The target is C1QL, a protein from the mussel genus Mytilus, and the sequence used here may represent a single domain of it. The starting design, a 77-residue minibinder, lays its first two helices along the target's N-terminal helix. This site offers a stripe of leucine, valine and isoleucine side chains bordered by polar and charged groups.

Target sequence: MLELRETVQKLDNVVQEQSARIYDLETTVTIQRNHIQDLMADKKTDIEYRRKLERRLKVIENNFVGKYSDPKDYVVKSSNISSHEKVDKQGNTYNKSGIDGSVKEKVNPKLNAISRKENNPSAHHTLIYDVSVTNVGSGYNHVTGIFTAPTSGVYVFIWVTRVHDGEHPTELMINNAVYGVTFLRAKGGDDGSVSGTVVANVTKGDSVFVRVHSTYPGDGYITSNEHGRPSFSGWLLH

Starting binder sequence: GKPPLNAEERALADQFVRLMLQLKANIGTLEEAEGPDSPTVRFSKRLLRESKRVLRRFARKFSAESAAFHYQALRLL

Structure prediction before any mutation:
């Protein structure tokens, strides 16, 4: 009895410290992923702009060659450089570099992740859906359990919790705010599943995740097998 | 035979199982984030092994029927 109590206390202390460390890691990973996504978007925009300039130069070059028998005899002045093109689209002082015909397509994020693991998590712990079945837009991190919205809009999120021999209320979080809560009681060796649905405005870079209820961790198990697996799903509605 | 778990013993052993399951989940997360050679991961794996031994020693003192849940948990851990 004493040995068990001492080991339980040690384990509780270690689990709490690890949970705090995992939370810090999740925050760091989210920040780093957002930086990477921004850099990739900037690179894509630079590549598209360079391609646009290359096309315009080709047109100018073709016009010059077509009008003269020896291209070296002529230096094209930039009289038509502004054929609806500006070098910087946000400046907006030009009579038109338009948004080009290769305008960045809006990412249409789609998430479906499942858990193949059984656990009995503590309060505040992020639930991790370790198998990314669908991750269009690459917003979901199967290590942290966090979906970082790759684009702003109205999203639908659905999560399923499978409980064995207990009860585990869970919360859908957007950043630091609770947007939905579910509860299922499956005592006496029973199993059950419950789902929650949230429809919400989400800003690019927001963190969306499911966690164990902040003040009521519950008991029993969040379980997974061929008869039912916990899942976390979402998609951009508009 | 051996006596059944009383209410206090059962509550404490159930709590121990809950904490070991969380530790196992945390090990998975930390291993993916920090790699298998992380000092935190190695320490946590050792703690889980030691915790399983402690629970097994404790559960042996009681009837198999009374400790069935804890033996099932040890198989999953």
């Amino acid at each position: 009895m004493l040995e068990l109590r001492e080991t339980v206390q040690k384990l509780d202390n270690v689990v709490q410290e690890q949970s705090a460390r995992i939370y810090d890691l999740e925050t760091t990973v989210t920040i780093q992923r957002n930086h990477i996504q921004d850099l990739m978007a900037d690179k894509k925009t630079d590549i598209e702009y360079r391609r646009k300039l290359e096309r315009r130069l080709k047109v100018i070059e073709n016009n010059f060659v077509g009008k003269y028998s020896d291209p070296k005899d002529y230096v094209v002045k930039s009289s038509n450089i502004s054929s609806h093109e500006k070098v910087d689209k946000q400046g907006n002082t030009y009579n038109k570099s338009g948004i080009d015909g290769s305008v960045k397509e809006k990412v249409n994020p789609k998430l479906n992740a499942i858990s193949r693991k059984e656990n009995n998590p503590s309060a505040h712990h992020t639930l991790i859906y370790d198998v990314s079945v669908t991750n269009v837009g690459s917003g979901y991190n199967h290590v942290t359990g966090i979906f970082t919205a790759p684009t702003s809009g109205v999203y639908v999120f659905i999560w399923v919790t499978r409980v064995h021999d207990g009860e585990h209320p869970t919360e859908l979080m957007i950043n630091n705010a609770v947007y939905g809560v579910t509860f299922l009681r499956a005592k006496g060796g029973d199993d059950g599943s419950v789902s929650g649905t949230v429809v919400a405005n989400v800003t690019k870079g927001d963190s969306v995740f499911v966690r164990v209820h902040s003040t009521y961790p519950g008991d029993g198990y969040i379980t997974s097998n061929e008869h039912g697996r916990p899942s976390f799903s979402g998609w951009l509605l508009h | 035979g051996k006596p059944p778990l009383n209410a206090e013993e059962r509550a404490l052993a159930d709590q121990f199982v809950r904490l070991m399951l969380q530790l196992k989940a945390n090990i998975g997360t930390l291993e993916e984030a920090e790699g298998p050679d992380s000092p935190t991961v190695r320490f946590s794996k050792r703690l889980l092994r030691e915790s399983k031994r402690v629970l097994r020693r404790f559960a042996r003192k009681f009837s198999a029927e009374s400790a069935a849940f804890h033996y099932q948990a040890l198989r999953l851990l």

All structures and outcomes described here are computed predictions, not experimental results. Each round mutates the working design, meaning the best binder so far, and is compared with it.

## Round 1: Glu9 to Gln

Glu9, in binder helix 1, rests against target Met1. Once Gln takes its place, affinity is predicted to be essentially unchanged. Gln9 keeps the same contact, which suggests that the negative charge contributes little. The mutation is not carried forward.

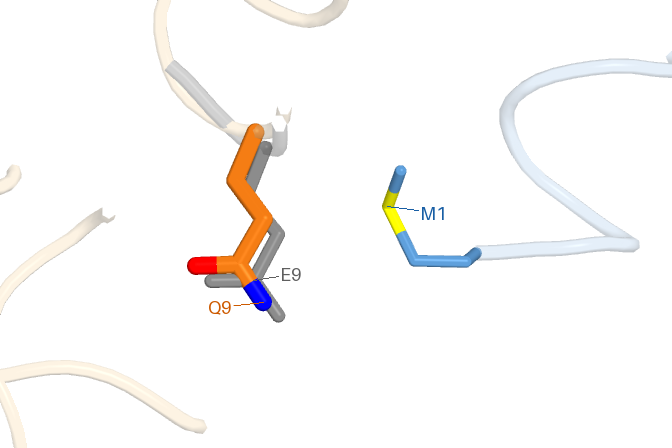
Glu9 to Gln beside target Met1, with the old side chain in gray, the new one in orange and target residues in blue. Here and below, any dashes link polar atoms that lie close in one sampled model; the discussion ignores those that don't recur across predictions.

## Round 2: Glu32 to Asp

Glu32, in binder helix 1, has no lasting contact with the target. The Asp variant is predicted to bind about as tightly as the working design, which is retained. Asp32 also finds no partner, so shortening this acid probably leaves the interface undisturbed.

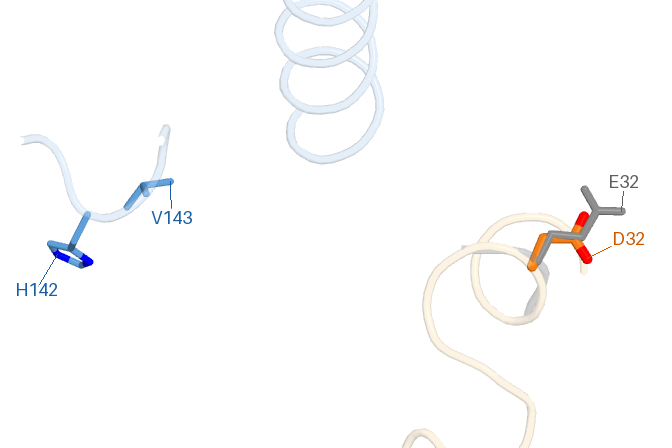
Glu32 to Asp, shown with target His142 and Val143.

## Round 3: Leu12 to Tyr and Arg57 to Leu

Leu12, in binder helix 1, sits among target Met1, Leu4, Arg5 and Val8, while Arg57, in binder helix 2, forms a salt bridge with target Glu3. The computed outcome of the pair is negative for binding, and it is set aside.

The variant cannot be placed reliably on the target, so its contacts are unknown. Tyrosine may crowd the space that leucine fills, and leucine cannot form a salt bridge, but the two effects are not separated.

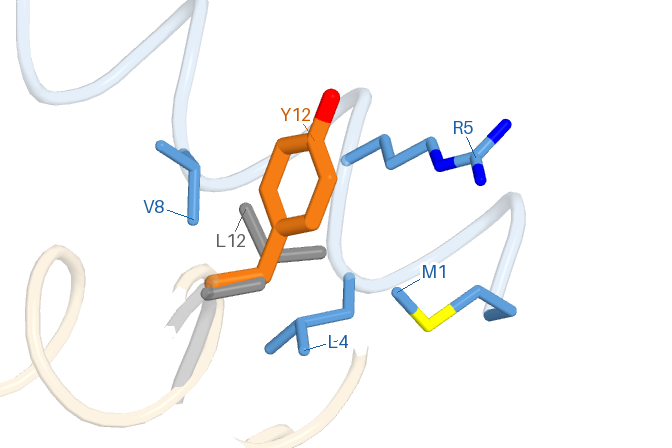
Leu12 to Tyr, with target Met1, Leu4, Arg5 and Val8.

## Round 4: Arg18 to Tyr and Phe58 to Leu

Arg18, in binder helix 1, makes no persistent target contact in the working design. Phe58, in binder helix 2, covers target Met1 and Leu4. Together the mutations produce weaker predicted binding, and neither is kept.

No dependable model of the complex emerges. A smaller side chain at binder position 58 may cover the end of the target helix less well, although the tyrosine could also contribute.

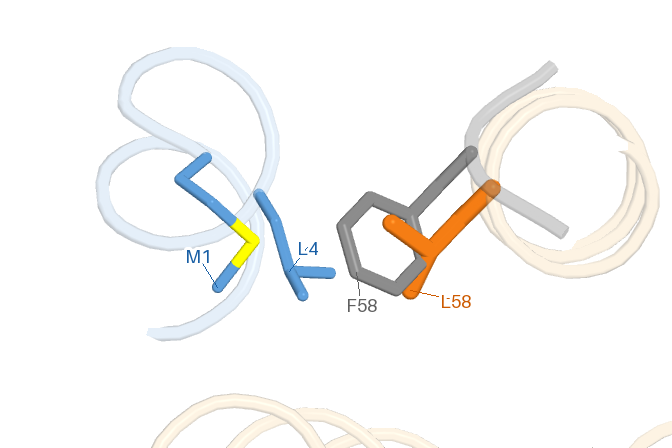
Phe58 to Leu, with target Met1 and Leu4.

## Round 5: Leu23 to Lys and Ser44 to Asp

Leu23, in binder helix 1, touches target Val15, and Ser44, in binder helix 2, hydrogen bonds to target Gln18. With both mutations in the sequence, affinity is expected to be far lower, so the working design stands.

The binder's placement becomes uncertain. Both mutations bring charge close to the target's nonpolar stripe, where shedding water would be costly, and either could account for the loss.

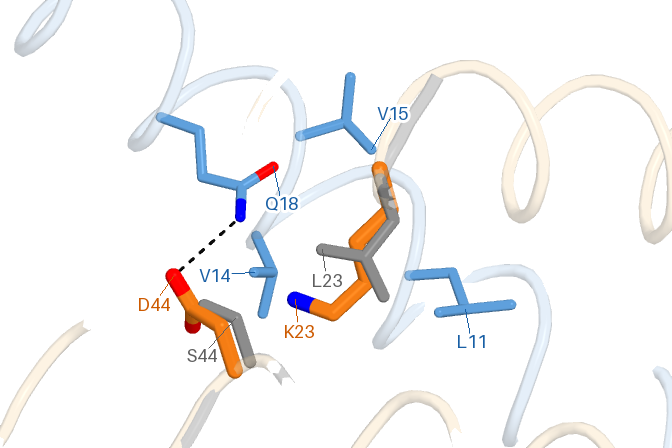
Leu23 to Lys and Ser44 to Asp, with target Leu11, Val14, Val15 and Gln18.

## Round 6: Leu30 to Ile

Leu30, in binder helix 1, lies against target Gln18 and Ile22. The modelled complex with the Ile variant is about as tight as that of the working design. Ile30 touches the same two residues, so moving the branch point without adding volume seems to offer nothing. Leucine stays.

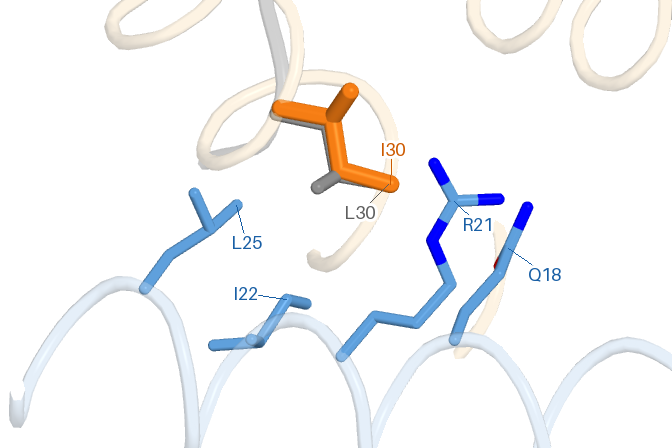
Leu30 to Ile, with target Gln18, Arg21, Ile22 and Leu25.

## Round 7: Glu9 to Leu and Val54 to His

Binder Glu9 touches target Met1, and Val54, in binder helix 2, meets target Glu3 and Leu4. Against the working design, the computed result is roughly flat for binding, and the pair is not adopted.

Leu9 still touches target Met1, while His54 keeps the valine's partners and adds packing and a hydrogen bond with target Thr7. Binder Leu19 also reaches target Val15. However, binder Leu12 leaves target Met1, binder Leu47 leaves target Lys10, and binder Arg57 loses its salt bridge with target Glu3. These gains and losses may cancel.

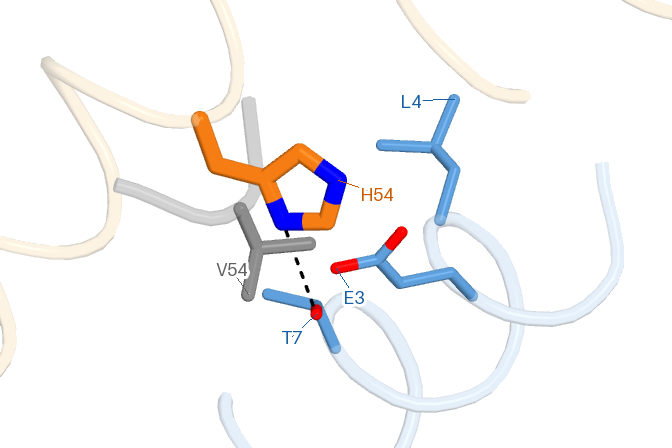
Val54 to His, with target Glu3, Leu4 and Thr7.

## Round 8: Leu23 to Arg and Glu34 to Arg

In binder helix 1, Leu23 contacts target Val15 and Glu34 forms a salt bridge with target Arg21. The two arginines produce far weaker predicted binding and are discarded.

With no reliable structure, the explanation rests on chemistry. One mutation puts charge at a nonpolar contact, and the other replaces attraction to target Arg21 with likely repulsion. Round 5 also puts a charge at binder position 23, but neither round tests that change alone.

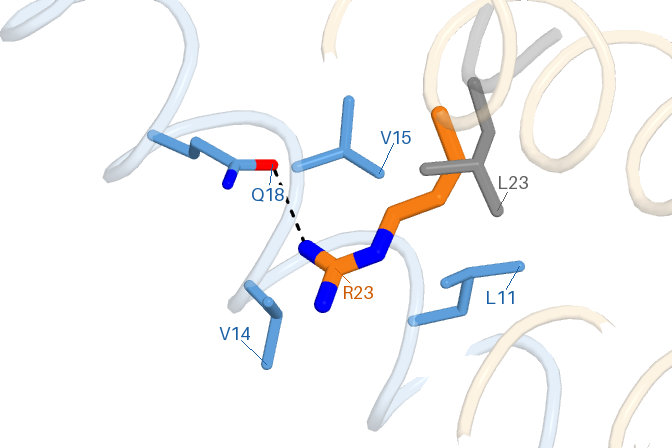
Leu23 to Arg, with target Leu11, Val14, Val15 and Gln18.

## Round 9: Leu47 to Pro

Leu47, in binder helix 2, spans target Lys10, Leu11 and Val14. Once proline is in place, predicted affinity stays about the same, and the working design keeps leucine.

Pro47 touches only target Val14, and binder Thr40 loses its hydrogen bond to target Arg21. Meanwhile, binder Leu23 gains contact with target Val14 and a backbone hydrogen bond with target Gln18, and binder Glu34 reaches target Leu25. Proline usually disrupts helices, but these adjustments may compensate here.

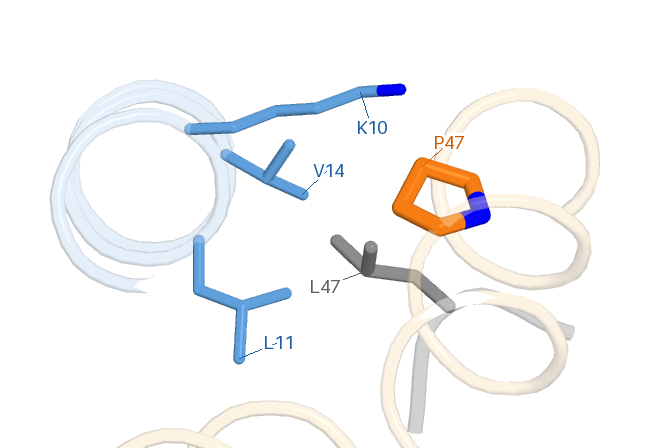
Leu47 to Pro, with target Lys10, Leu11 and Val14.

## Round 10: Leu19 to Ile

Leu19, in binder helix 1, nestles against target Val8, Leu11 and Asp12. The Ile variant is expected to hold the target about as tightly as the working design and is not taken forward.

Ile19 trades target Val8 for Val15. Binder Phe43, Leu47 and Val54 lose contact with target Val14, Lys10 and Glu3, respectively. The stripe appears to accept either aliphatic shape despite this repacking.

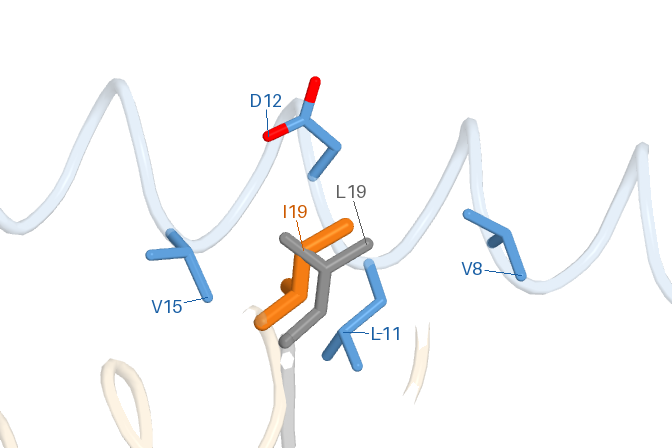
Leu19 to Ile, with target Val8, Leu11, Asp12 and Val15.

## Round 11: Glu9 to Leu and Phe16 to Trp

In binder helix 1, Glu9 touches target Met1, and Phe16 fits among target Leu4, Thr7, Val8 and Leu11. The computed effect of the pair is strongly negative for binding, leaving the working design in place.

The variant has no trustworthy bound arrangement. Because Leu9 is tolerated in round 7, albeit with a different partner mutation, suspicion falls on tryptophan, whose larger ring may not fit between the helices.

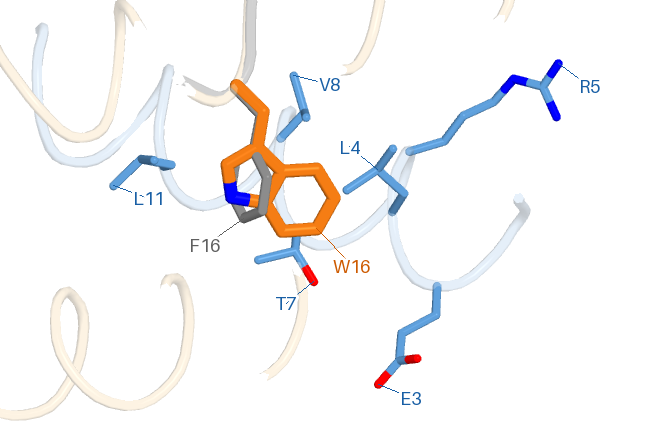
Phe16 to Trp, with the variant laid onto the earlier design's pose beside target Glu3, Leu4, Arg5, Thr7, Val8 and Leu11.

## Round 12: Leu21 to Met and Leu30 to Phe

Both positions lie in binder helix 1, where Leu21 has no stable target contact and Leu30 touches target Gln18 and Ile22. The pair produces far tighter predicted binding, and both mutations enter the working design.

Phe30 keeps the leucine's partners and adds target Arg21, while Met21 has no settled partner in this model. The binder shifts, bringing its Leu19 onto target Val15 as its Leu23 leaves that residue. A broad aromatic ring plausibly suits the surface formed by the target's isoleucine and long arginine side chain, but neither mutation is tested alone, so the gain belongs to the pair.

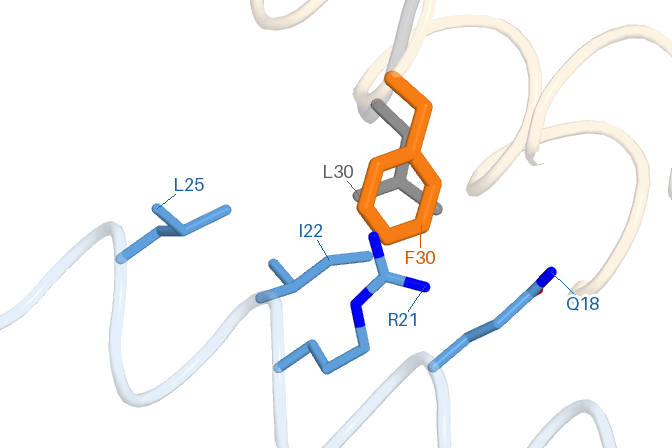
Leu30 to Phe, with target Gln18, Arg21, Ile22 and Leu25.

## Round 13: Phe16 to Ala and Val17 to Ala

Binder Phe16 contacts target Leu4, Thr7, Val8 and Leu11, whereas its helix 1 neighbor Val17 has no regular partner. With both alanines present, predicted affinity is little changed, and they are not retained.

Ala16 only grazes target Leu4, Val8 and Leu11, and binder Ala17 remains unengaged. The binder shifts so that its Ser51 meets target Leu11 and its Leu23 loses that contact. Resettling may offset the missing ring, although the contacts do not fully explain the tolerance.

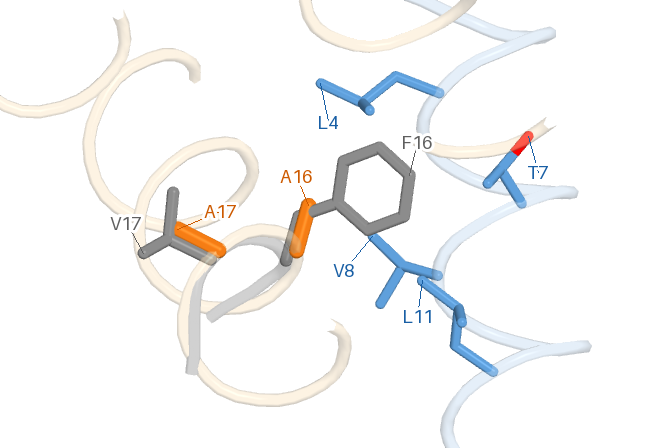
Phe16 to Ala and Val17 to Ala, with target Leu4, Thr7, Val8 and Leu11.

## Round 14: Phe69 to Asp

Phe69, in binder helix 3, makes no sustained contact with the target. The Asp variant is predicted to bind far more tightly and becomes the working design.

Asp69 engages a target loop away from the N-terminal helix. It lies against target Asn141 and Val143, with a backbone hydrogen bond to Asn141 and a further hydrogen bond to target His142. Binder Ala25 now meets target His124 and His125. A short polar side chain probably suits the loop's hydrogen bonding groups better than a phenyl ring, helping to secure a second surface. This apparently outweighs the new proximity of two positive charges, binder Arg18 and target Lys117.

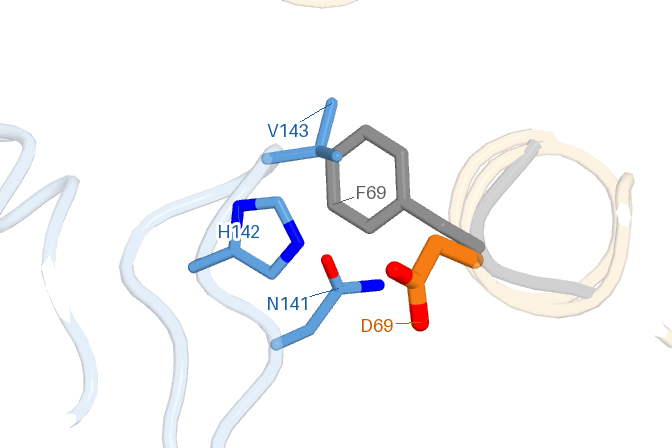
Phe69 to Asp, with the old binder laid onto the new pose beside target Asn141, His142 and Val143.

## Round 15: Met21 to Val

In the current working design, Met21 of binder helix 1 lies across target Thr126, Thr144 and Ile146. The computed outcome for valine is sharply negative for binding, so methionine stays.

Val21 still touches target Thr144 and Ile146 but misses Thr126. Binder Arg18 loses its hydrogen bond to the backbone of target His142, binder Thr29 loses one to target His124, and binder Asp69 no longer packs against target Asn141. The short, branched valine probably lacks the reach and flexibility needed to seat this surface.

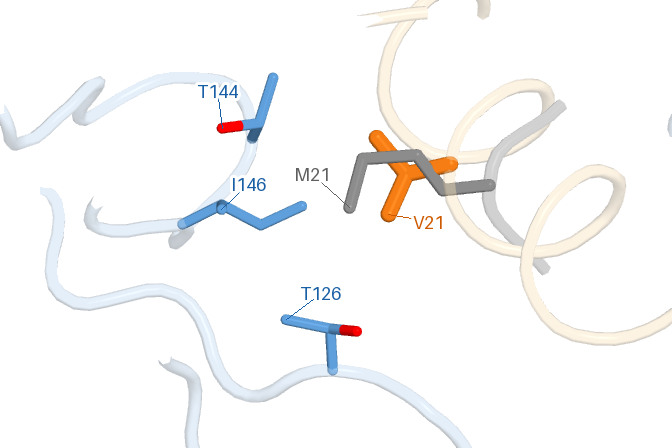
Met21 to Val, with target Thr126, Thr144 and Ile146.

## The resulting design and the target's preferences

The best design carries Leu21 to Met, Leu30 to Phe and Phe69 to Asp, and is predicted to bind far more tightly than the start, with a confidently modelled interface.

Final binder sequence: GKPPLNAEERALADQFVRLMMQLKANIGTFEEAEGPDSPTVRFSKRLLRESKRVLRRFARKFSAESAADHYQALRLL

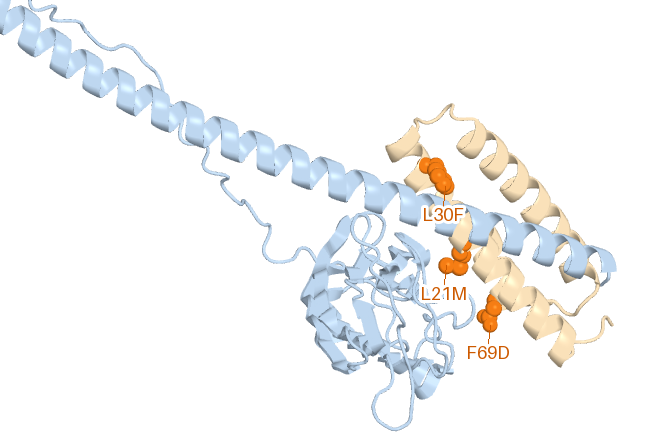
The whole final complex, with the target in pale blue, the binder in pale orange and side chains that differ from the start as orange spheres.

The predictions favor a binder that covers two surfaces of C1QL. Along the target's N-terminal helix, nonpolar binder residues Leu12, Phe16, Leu19, Leu23, Leu47 and Phe58 follow the hydrophobic stripe, although positions 16, 19 and 47 tolerate some change. Aromatic Phe30, favored together with Met21, covers target Gln18, Arg21, Ile22 and Leu25. Binder Asn26 and Ser44 hydrogen bond to target Gln18, and binder Glu8, Glu34 and Arg57 pair with target Arg5, Arg21 and Glu3, respectively.

On the target's strands and loops, the predictions favor a long, flexible, nonpolar side chain at binder position 21 and a short hydrogen bonding one, aspartate, at position 69. They disfavor shortening Met21 to valine. With less certainty, because the mutations come in pairs, they also argue against extra bulk at binder positions 12 and 16, a smaller side chain at 58, charge at 23 or 44, and a positive charge facing target Arg21.